Side-chain swaps in a nanobody directed at a kinesin light chain

The starting design is a 112-residue nanobody, modelled against a largely helical surface of a kinesin light chain from Pleosporales. All structures and changes in binding described here are computed predictions, with none measured at the bench.

Target sequence, possibly a single domain of the protein: MALLILQVLEGQKKELGVQHPDTLTSLNNLAVVLQDQEKYDEAEELHRKALKGSEEELGMQHPDTLQSVKNLILVLQYQGKDVEVEKLKRRLLEVT

Starting nanobody: EVQLVESGGGLVQAGGSLRLSCVASGITISTDILAWYRQPPGNERDWVATIFGTLASYADSVKGRFTVSRDNAKNTLYLQMNSLEPEDTATYYCWDLDNNIWGQGTLVTVSS

Here is the predicted structure of the unmutated complex.
Amino acid sequence: MALLILQVLEGQKKELGVQHPDTLTSLNNLAVVLQDQEKYDEAEELHRKALKGSEEELGMQHPDTLQSVKNLILVLQYQGKDVEVEKLKRRLLEVT
Amino acid sequence: EVQLVESGGGLVQAGGSLRLSCVASGITISTDILAWYRQPPGNERDWVATIFGTLASYADSVKGRFTVSRDNAKNTLYLQMNSLEPEDTATYYCWDLDNNIWGQGTLVTVSS
């Protein structure tokens, strides 16, 4: 599963670009598979890539960008990175 | 200046091995999604391999013969090419997918 998604992601970045919605979806899907495998450091990096892409393409307040923030919070919670979790939670409250 | 520089290409006989290097400067590639492509003479660039973290994916034509790896301390991407065939003759390029930066390429020629 993870290797197939990585291959799809490579093709999407080449043909569509890093910020294309399909590319961002594949980043999230790969991150979820890696989270299920308890590879939290790698999942964190992919959620950060998806968040950056969503911020640049859709903006900081777009619902999909806010969902990416929530996805990142979840993986950081599994890793016990409480300081950054609180920073991101404050970011979500400031939007609402 | 941000750049990727490939090296390690050359002339090798069929059945031989080469190790290509791609050294990054001006950026850190340790958390990036990275790929190798190759362009046979007179043809388009073809995908060879992709690496992210502990994950590596390969084109069917190179599976079992090529291995992609990286050394984060040296900021370097590698391609180990074993059991080379004349059809592997190409200019090999590294690509940082996150920053959309290509190297200038290194020529590999495999003679029969």

Numbering is sequential along each chain and follows no antibody scheme. In the binder's CDR1, Thr31 and Ile33 meet target Leu9, Glu45 and Lys49. In CDR2, Phe52 lies against target Glu42, Glu45 and Leu46, and Leu55 against target Ala2, Leu3 and Leu34. Binder Thr50 joins the framework residues Tyr37 and Trp47 around target Glu10, while Trp95, Leu97 and Asp98 of CDR3 surround target Lys13. Each mutant is made from, and compared with, the best design so far, called the baseline.

1. In the mutant with Ser57 to Val and Trp95 to Gln, predicted recognition of the target is far poorer. Ser57 only grazes target Leu3, Leu6 and Gln7, whereas Trp95 rests on target Lys13 and Lys14. The mutant cannot be placed reliably, so neither swap can be singled out, and the starting design remains the baseline.

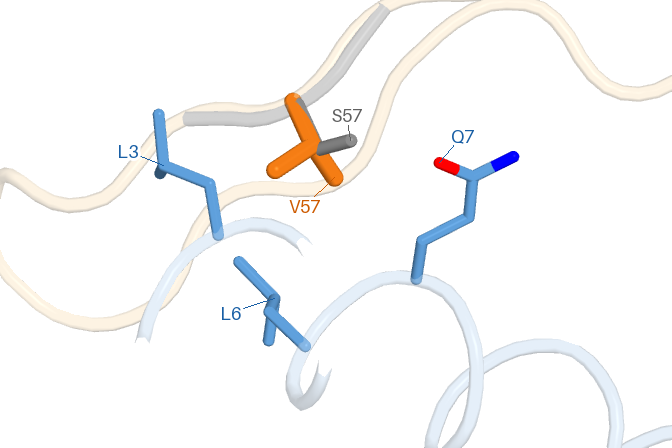
Ser57 to Val, overlaid on the earlier pose, with the old side chain gray, the new one orange and target Leu3, Leu6 and Gln7 blue. These views use one predicted model apiece and draw its polar contacts as dashes; a bond that most other predictions lack is treated as absent in the text.

2. Leu97 to Trp gives what is predicted to be a better binder. The CDR3 leucine touches target Glu10 and Lys13. Tryptophan spreads over target Leu9, Lys13, Val18, Thr23 and Leu27 and hydrogen-bonds to the Leu9 backbone. Its broad ring probably covers a mostly nonpolar patch beyond leucine's reach, outweighing the lost salt bridge from binder Asp98 to target Lys13. The swap is kept.

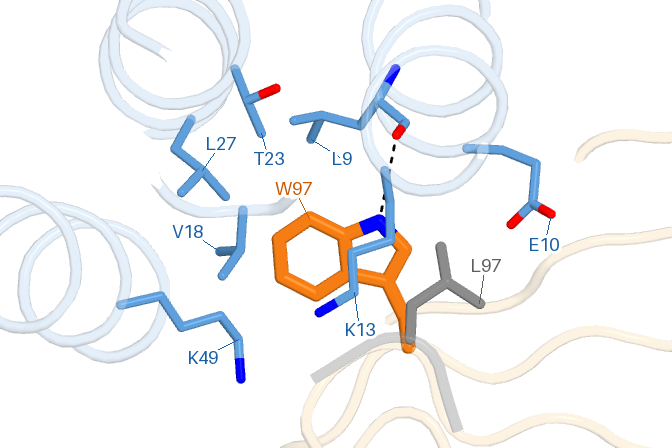
Leu97 to Trp among target Leu9, Lys13, Val18, Thr23 and Leu27.

3. The computed effect of Gly53 to Tyr with Ser57 to Pro on binding is favorable. Both CDR2 positions turn marginal contacts into packing, Tyr53 against target Glu42 and Pro57 against target Leu6 and Gln7, although binder Thr54 loses its hydrogen bonds to the target. Extra buried surface at either site may be responsible. Both swaps enter the baseline.

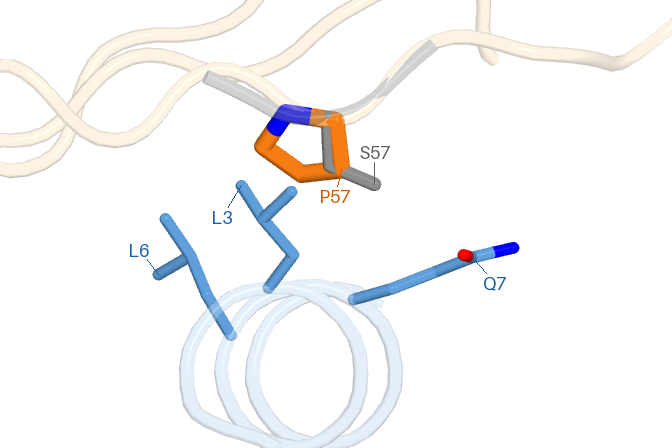
Ser57 to Pro beside target Leu3, Leu6 and Gln7.

4. With Thr50 to Lys and Phe52 to Tyr, modelled binding deteriorates sharply against the baseline. Thr50 hydrogen-bonds to target Glu10, and Phe52 sits among target Leu6, Glu42, Glu45 and Leu46. A long lysine or an added hydroxyl may not fit here, but the mutant has no dependable pose to show it. Neither is kept.

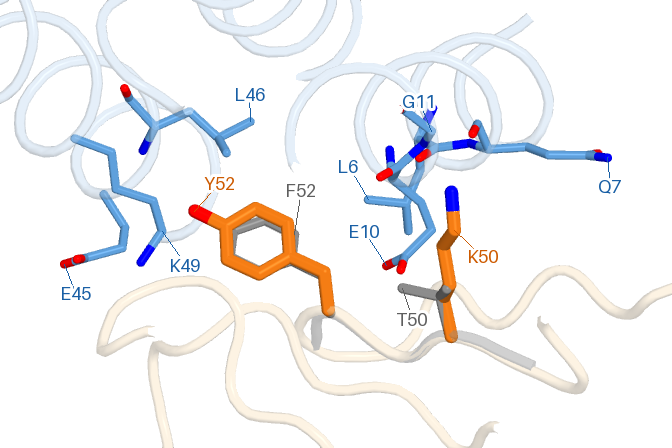
Thr50 to Lys and Phe52 to Tyr, overlaid on the earlier pose, near target Leu6, Glu10, Glu45 and Leu46.

5. In the mutant with Ile33 to Ala and Leu55 to Met, recognition is predicted to be much weaker. Ile33 spans target Leu6 and Lys49, and Leu55 contacts target Ala2, Leu3, Leu6 and Leu34. Shortening one and reshaping the other could loosen this packing, though the new arrangement is uncertain. The baseline stands.

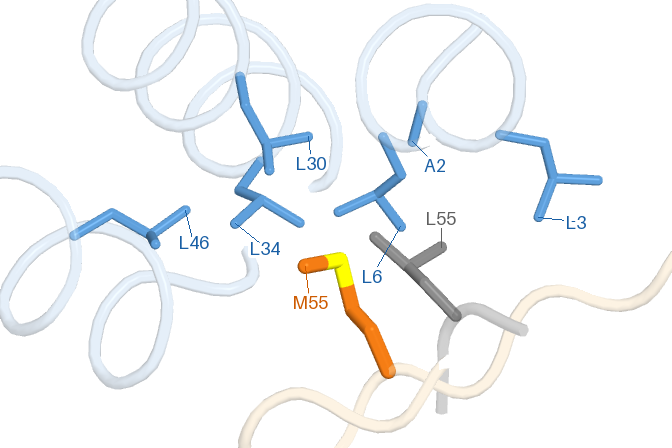
Leu55 to Met near target Ala2, Leu3, Leu6 and Leu34.

6. Thr54 to Val with Trp97 to Tyr is expected to make a far worse binder. Thr54 now only brushes target Lys39, while Trp97 covers target Leu9, Lys13, Val18 and Leu27. A tyrosine hydroxyl might suit that patch poorly, but no trustworthy pose emerges and Val54 could also be responsible. Both are dropped.

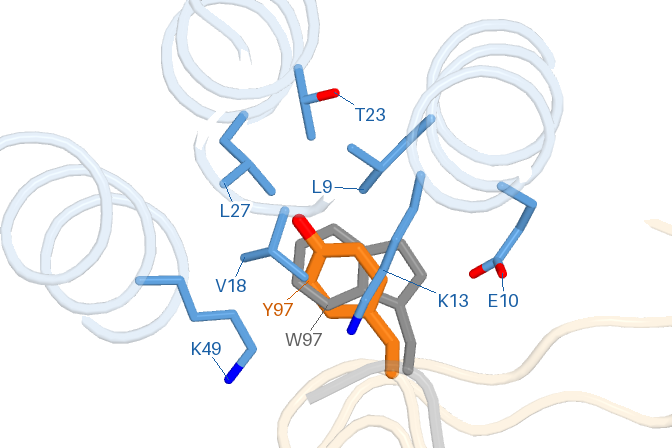
Trp97 to Tyr with target Leu9, Lys13, Val18 and Leu27.

7. The predicted effect of Trp95 to Asp with Asn100 to Tyr on binding is favorable. Asp95 replaces aromatic packing on target Glu10 and Lys13 with a salt bridge to Lys13, apparently worth having despite the like charge of Glu10 nearby. Position 100 stays peripheral, moving from the edge of target Lys13 to that of Val18. Binder Asp32 also gains a salt bridge to target Lys49. Both swaps are carried forward.

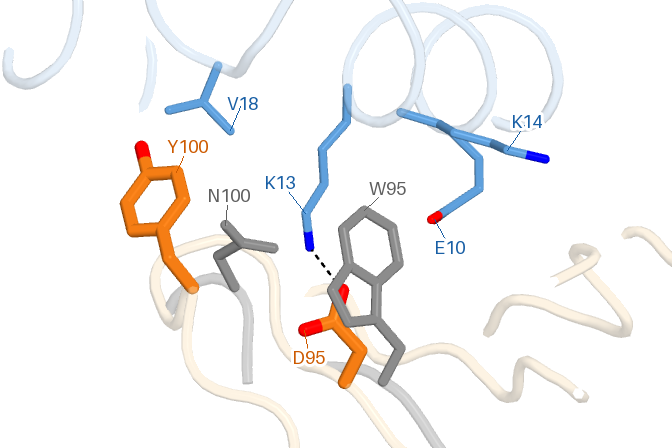
Trp95 to Asp and Asn100 to Tyr near target Glu10, Lys13, Lys14 and Val18.

8. With Pro57 to Ala and Asp95 to Tyr, computed binding falls far below the baseline. Alanine keeps target Leu6 but gives up Leu3 and Gln7, and tyrosine touches target Lys13 without pairing with its charge. Binder Asp32 loses its salt bridge too. Reduced packing and lost charge pairing may both contribute, and the mutant is set aside.

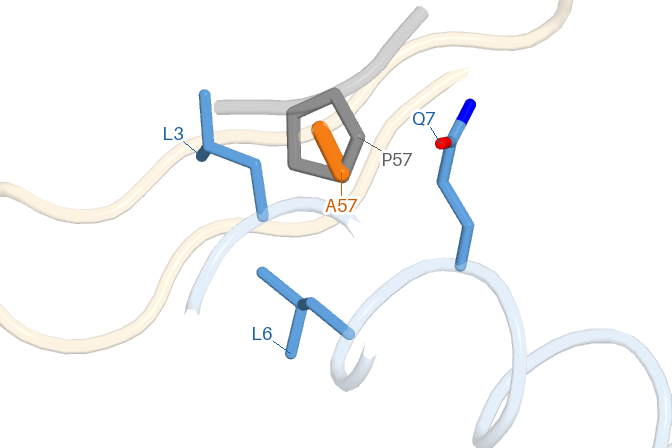
Pro57 to Ala beside target Leu3, Leu6 and Gln7.

9. In the mutant with Pro57 to Ile and Asp96 to Met, predicted recognition is better. Isoleucine meets the same target residues as proline, Leu3, Leu6 and Gln7. In CDR3, Met96 loses the backbone hydrogen bond to target Lys13 and makes no steady contact. These contacts do not explain the gain. The mutant becomes the baseline.

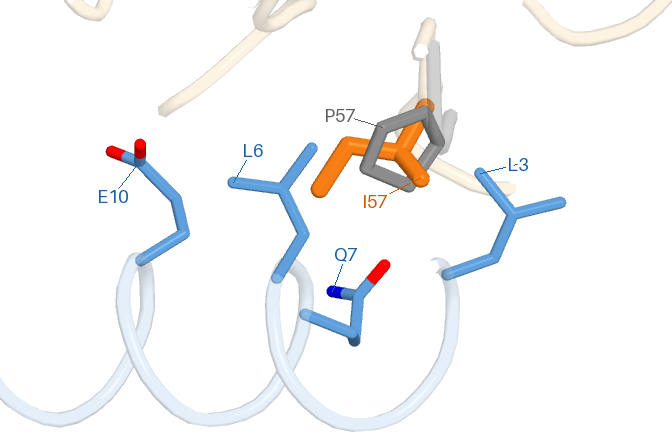
Pro57 to Ile beside target Leu3, Leu6, Gln7 and Glu10.

10. Asp32 to Thr with Phe52 to Val yields a much worse predicted binder. Threonine cannot maintain the CDR1 salt bridge to target Lys49, and valine touches target Leu6 where phenylalanine reaches Glu42 and Leu46. Either loss could account for the decline, and neither swap is retained.

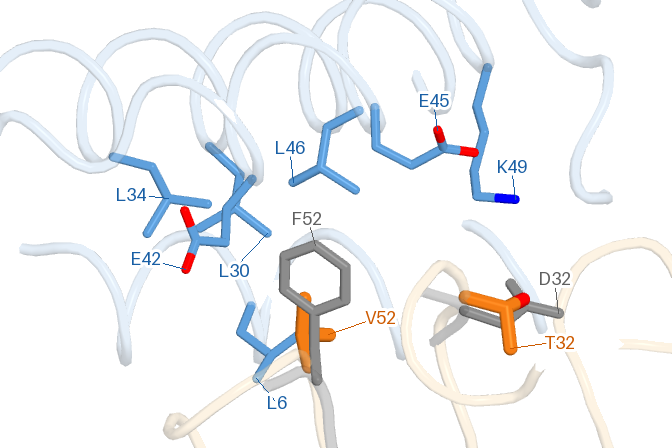
Asp32 to Thr and Phe52 to Val with target Leu6, Glu42, Leu46 and Lys49.

11. The modelled effect of Ala35 to Phe with Ile57 to Phe on binding is detrimental. Ala35 in CDR1 scarcely reaches target Glu10, whereas Phe35 presses on Glu10 and Lys13. Phe57 keeps target Leu6 and Gln7 but loses Leu3. Binder Thr50 no longer hydrogen-bonds to Glu10, which may reflect crowding. The baseline is unchanged.

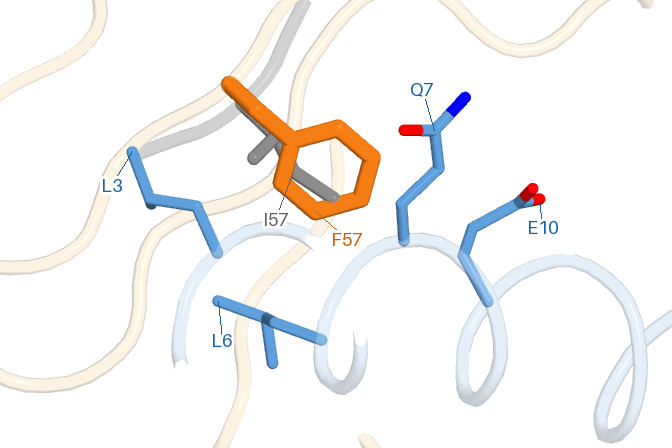
Ile57 to Phe beside target Leu3, Leu6, Gln7 and Glu10.

12. With Phe52 to Ile and Asp98 to Pro, predicted binding deteriorates greatly. The swaps remove the ring lying on target Glu42 and Leu46 and the carboxylate paired with target Lys49, and proline may also strain CDR3. With no reliable pose the cause remains open, and both are discarded.

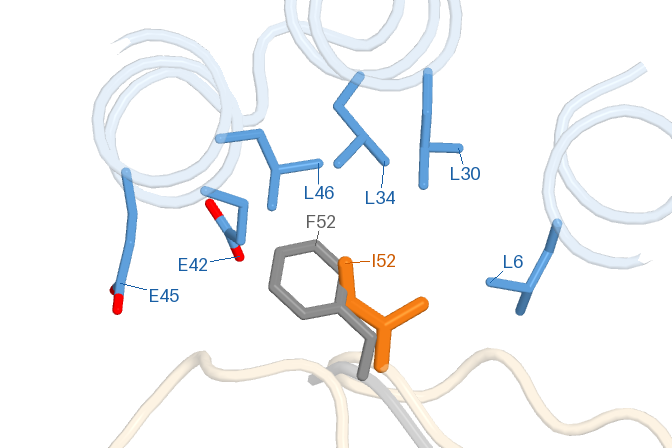
Phe52 to Ile among target Leu6, Leu30, Glu42 and Leu46.

13. In the mutant with Ala56 to Met and Trp97 to Phe, predicted recognition is essentially intact. Either residue at CDR2 position 56 only skims target Leu3, and Phe97 preserves the contacts with target Leu9, Lys13, Val18, Thr23, Leu27 and Lys49. A smaller hydrophobic ring thus seems sufficient. Without a gain, the baseline keeps Ala56 and Trp97.

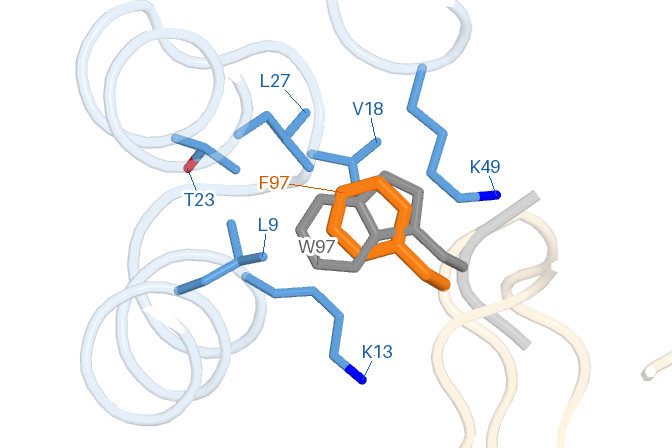
Trp97 to Phe among target Leu9, Lys13, Val18, Thr23, Leu27 and Lys49.

14. Thr31 to Tyr with Tyr53 to Gln is computed to be a far worse binder. Tyr31 extends from target Glu45 to Asp41 and Glu42, hydrogen-bonding to Asp41, while Gln53 leaves Asp41 and hydrogen-bonds to Glu42. However, binder Asp32 approaches the like-charged target Glu45, and binder Ile33 and Phe52 lose target Lys49 and Glu42 respectively. The new bonds apparently fail to pay for this shift, and the mutant is dropped.

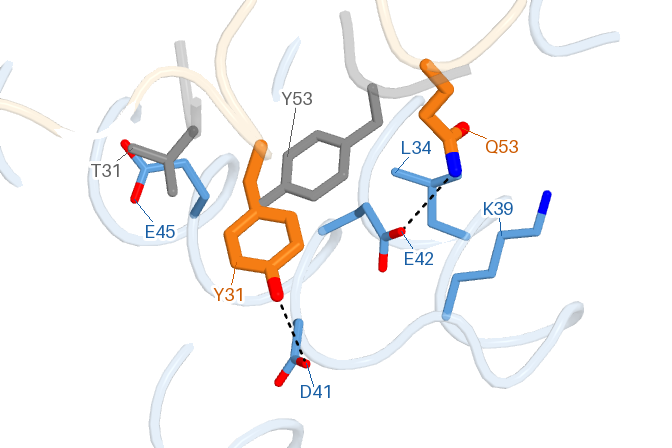
Thr31 to Tyr and Tyr53 to Gln near target Asp41, Glu42 and Glu45.

15. The expected effect of Phe52 to Leu with Tyr53 to Arg on binding is strongly detrimental. Arg53 gives up target Asp41 but forms a salt bridge with Glu42. Leu52 makes only glancing contacts, losing the ring's hold on target Glu42 and Leu46. A complementary charge is evidently not enough in this pair, and neither swap is kept.

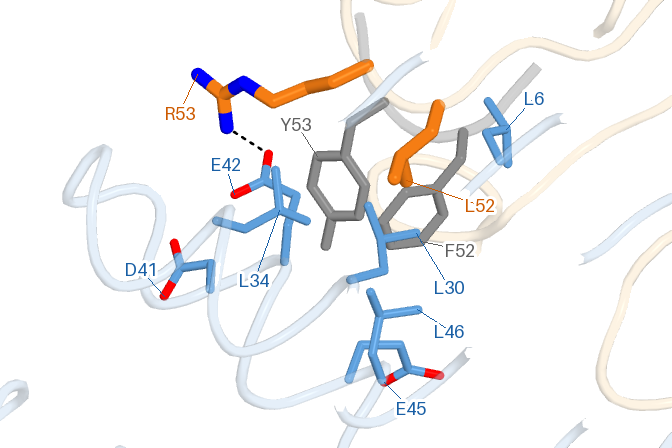
Phe52 to Leu and Tyr53 to Arg with target Leu6, Asp41, Glu42 and Leu46.

16. With Tyr53 to Gly and Trp97 to Leu, both returns to the starting residues, modelled binding drops steeply. Glycine abandons target Asp41 and Glu42, and leucine retains only target Lys13 and Val18 from the tryptophan's patch. This agrees with mutant 2, though the share due to position 53 is unknown. Both aromatics stay.

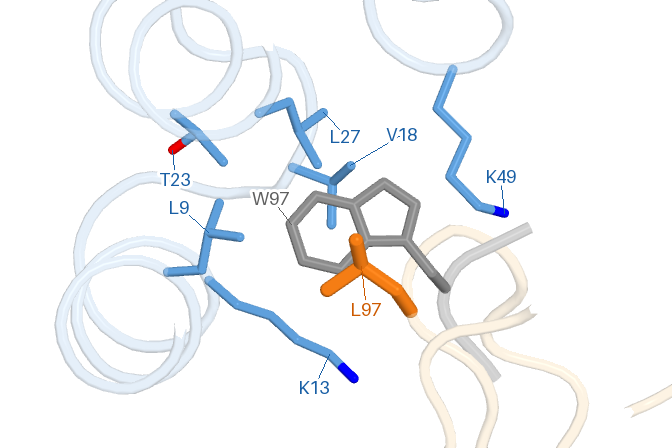
Trp97 to Leu among target Leu9, Lys13, Val18, Thr23 and Leu27.

17. In the mutant with Phe52 to Leu alone, predicted recognition is far poorer. Leucine keeps target Leu46 and gains Leu6 and Leu30, but loses Glu42. Binder Ile33 again leaves target Lys49, and binder Asp32 nears target Glu45. The flat ring probably holds CDR1 and CDR2 in register, and its loss could by itself explain mutant 15. Phe52 is retained.

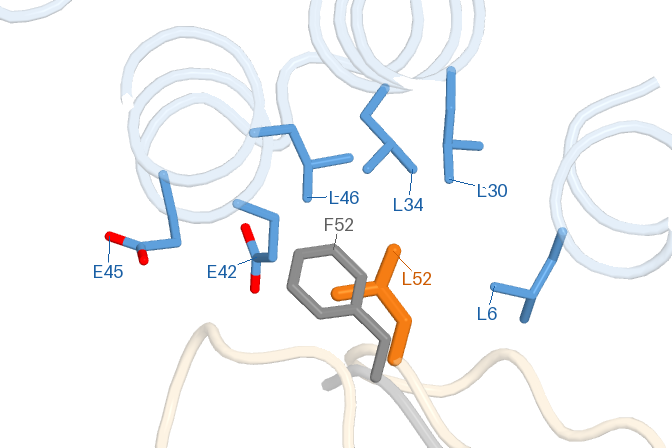
Phe52 to Leu among target Leu6, Leu30, Glu42 and Leu46.

18. Thr31 to Pro with Ala56 to Asn is predicted to be a roughly neutral change. Proline rests on target Glu45 as threonine does, and position 56 still hardly reaches target Leu3. The similar contacts probably explain the tolerance, even though binder Asp32 approaches Glu45 here too. The baseline stands.

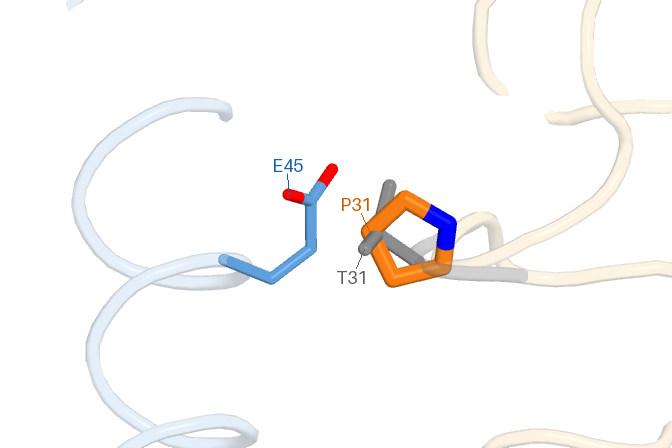
Thr31 to Pro beside target Glu45.

19. The computed effect of Tyr100 to Asn on binding is about neutral. Neither residue holds a steady contact, although binder Asp98 moves its salt bridge from target Lys49 to target Lys52, near the like-charged target Glu56. This reversion suggests that Asp95 supplies the gain in mutant 7. The baseline keeps Tyr100.

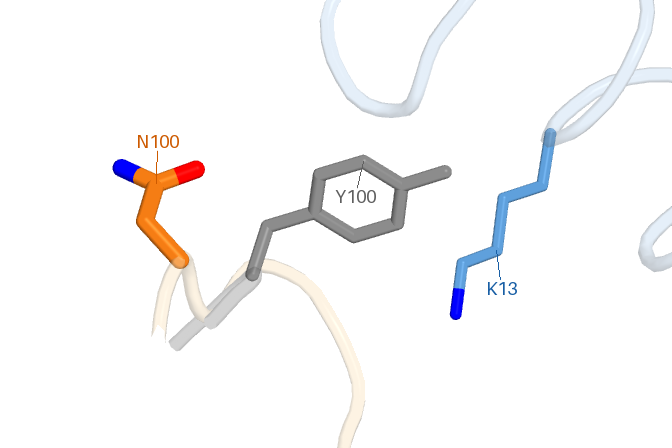
Tyr100 to Asn with target Lys13.

The best design overall is mutant 9, which has a confidently modelled interface and is predicted to bind far better than the start. It carries Tyr53, Ile57, Asp95, Met96, Trp97 and Tyr100.

Final nanobody: EVQLVESGGGLVQAGGSLRLSCVASGITISTDILAWYRQPPGNERDWVATIFYTLAIYADSVKGRFTVSRDNAKNTLYLQMNSLEPEDTATYYCDMWDNYIWGQGTLVTVSS

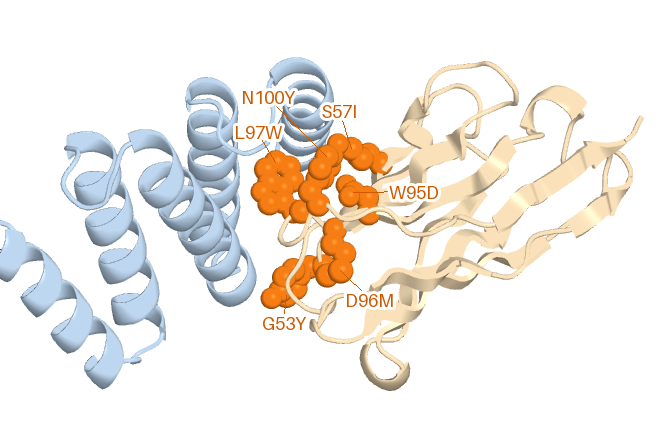
The whole final complex, with the target pale blue, the binder pale orange and the side chains that differ from the start as orange spheres.

The predictions favor a binder with two aromatic anchors, each supported by a single swap. Position 97 needs a hydrophobic ring, Trp or Phe, over target Leu9, Val18, Thr23 and Leu27. Position 52 needs Phe against target Glu42 and Leu46, since every mutant with Tyr, Val, Ile or Leu there fares far worse, although only Leu is examined alone.

Paired swaps give less direct support for Tyr53 against target Asp41 and Glu42, Ile57 across target Leu3, Leu6 and Gln7, and Asp95 opposite target Lys13. The favored model also pairs binder Asp32 and Asp98 with target Lys49, and offers target Glu10 hydrogen bonds from binder Tyr37 and Thr50. Binder positions 56 and 100 appear tolerant.

The predictions argue against leucine at either anchor and, more tentatively, against tyrosine there, bulk near target Glu10, and removal of the aspartates facing the target's lysines. They favor preserving the fit of the two rings over adding hydrogen bonds or a salt bridge at the target's acidic edge.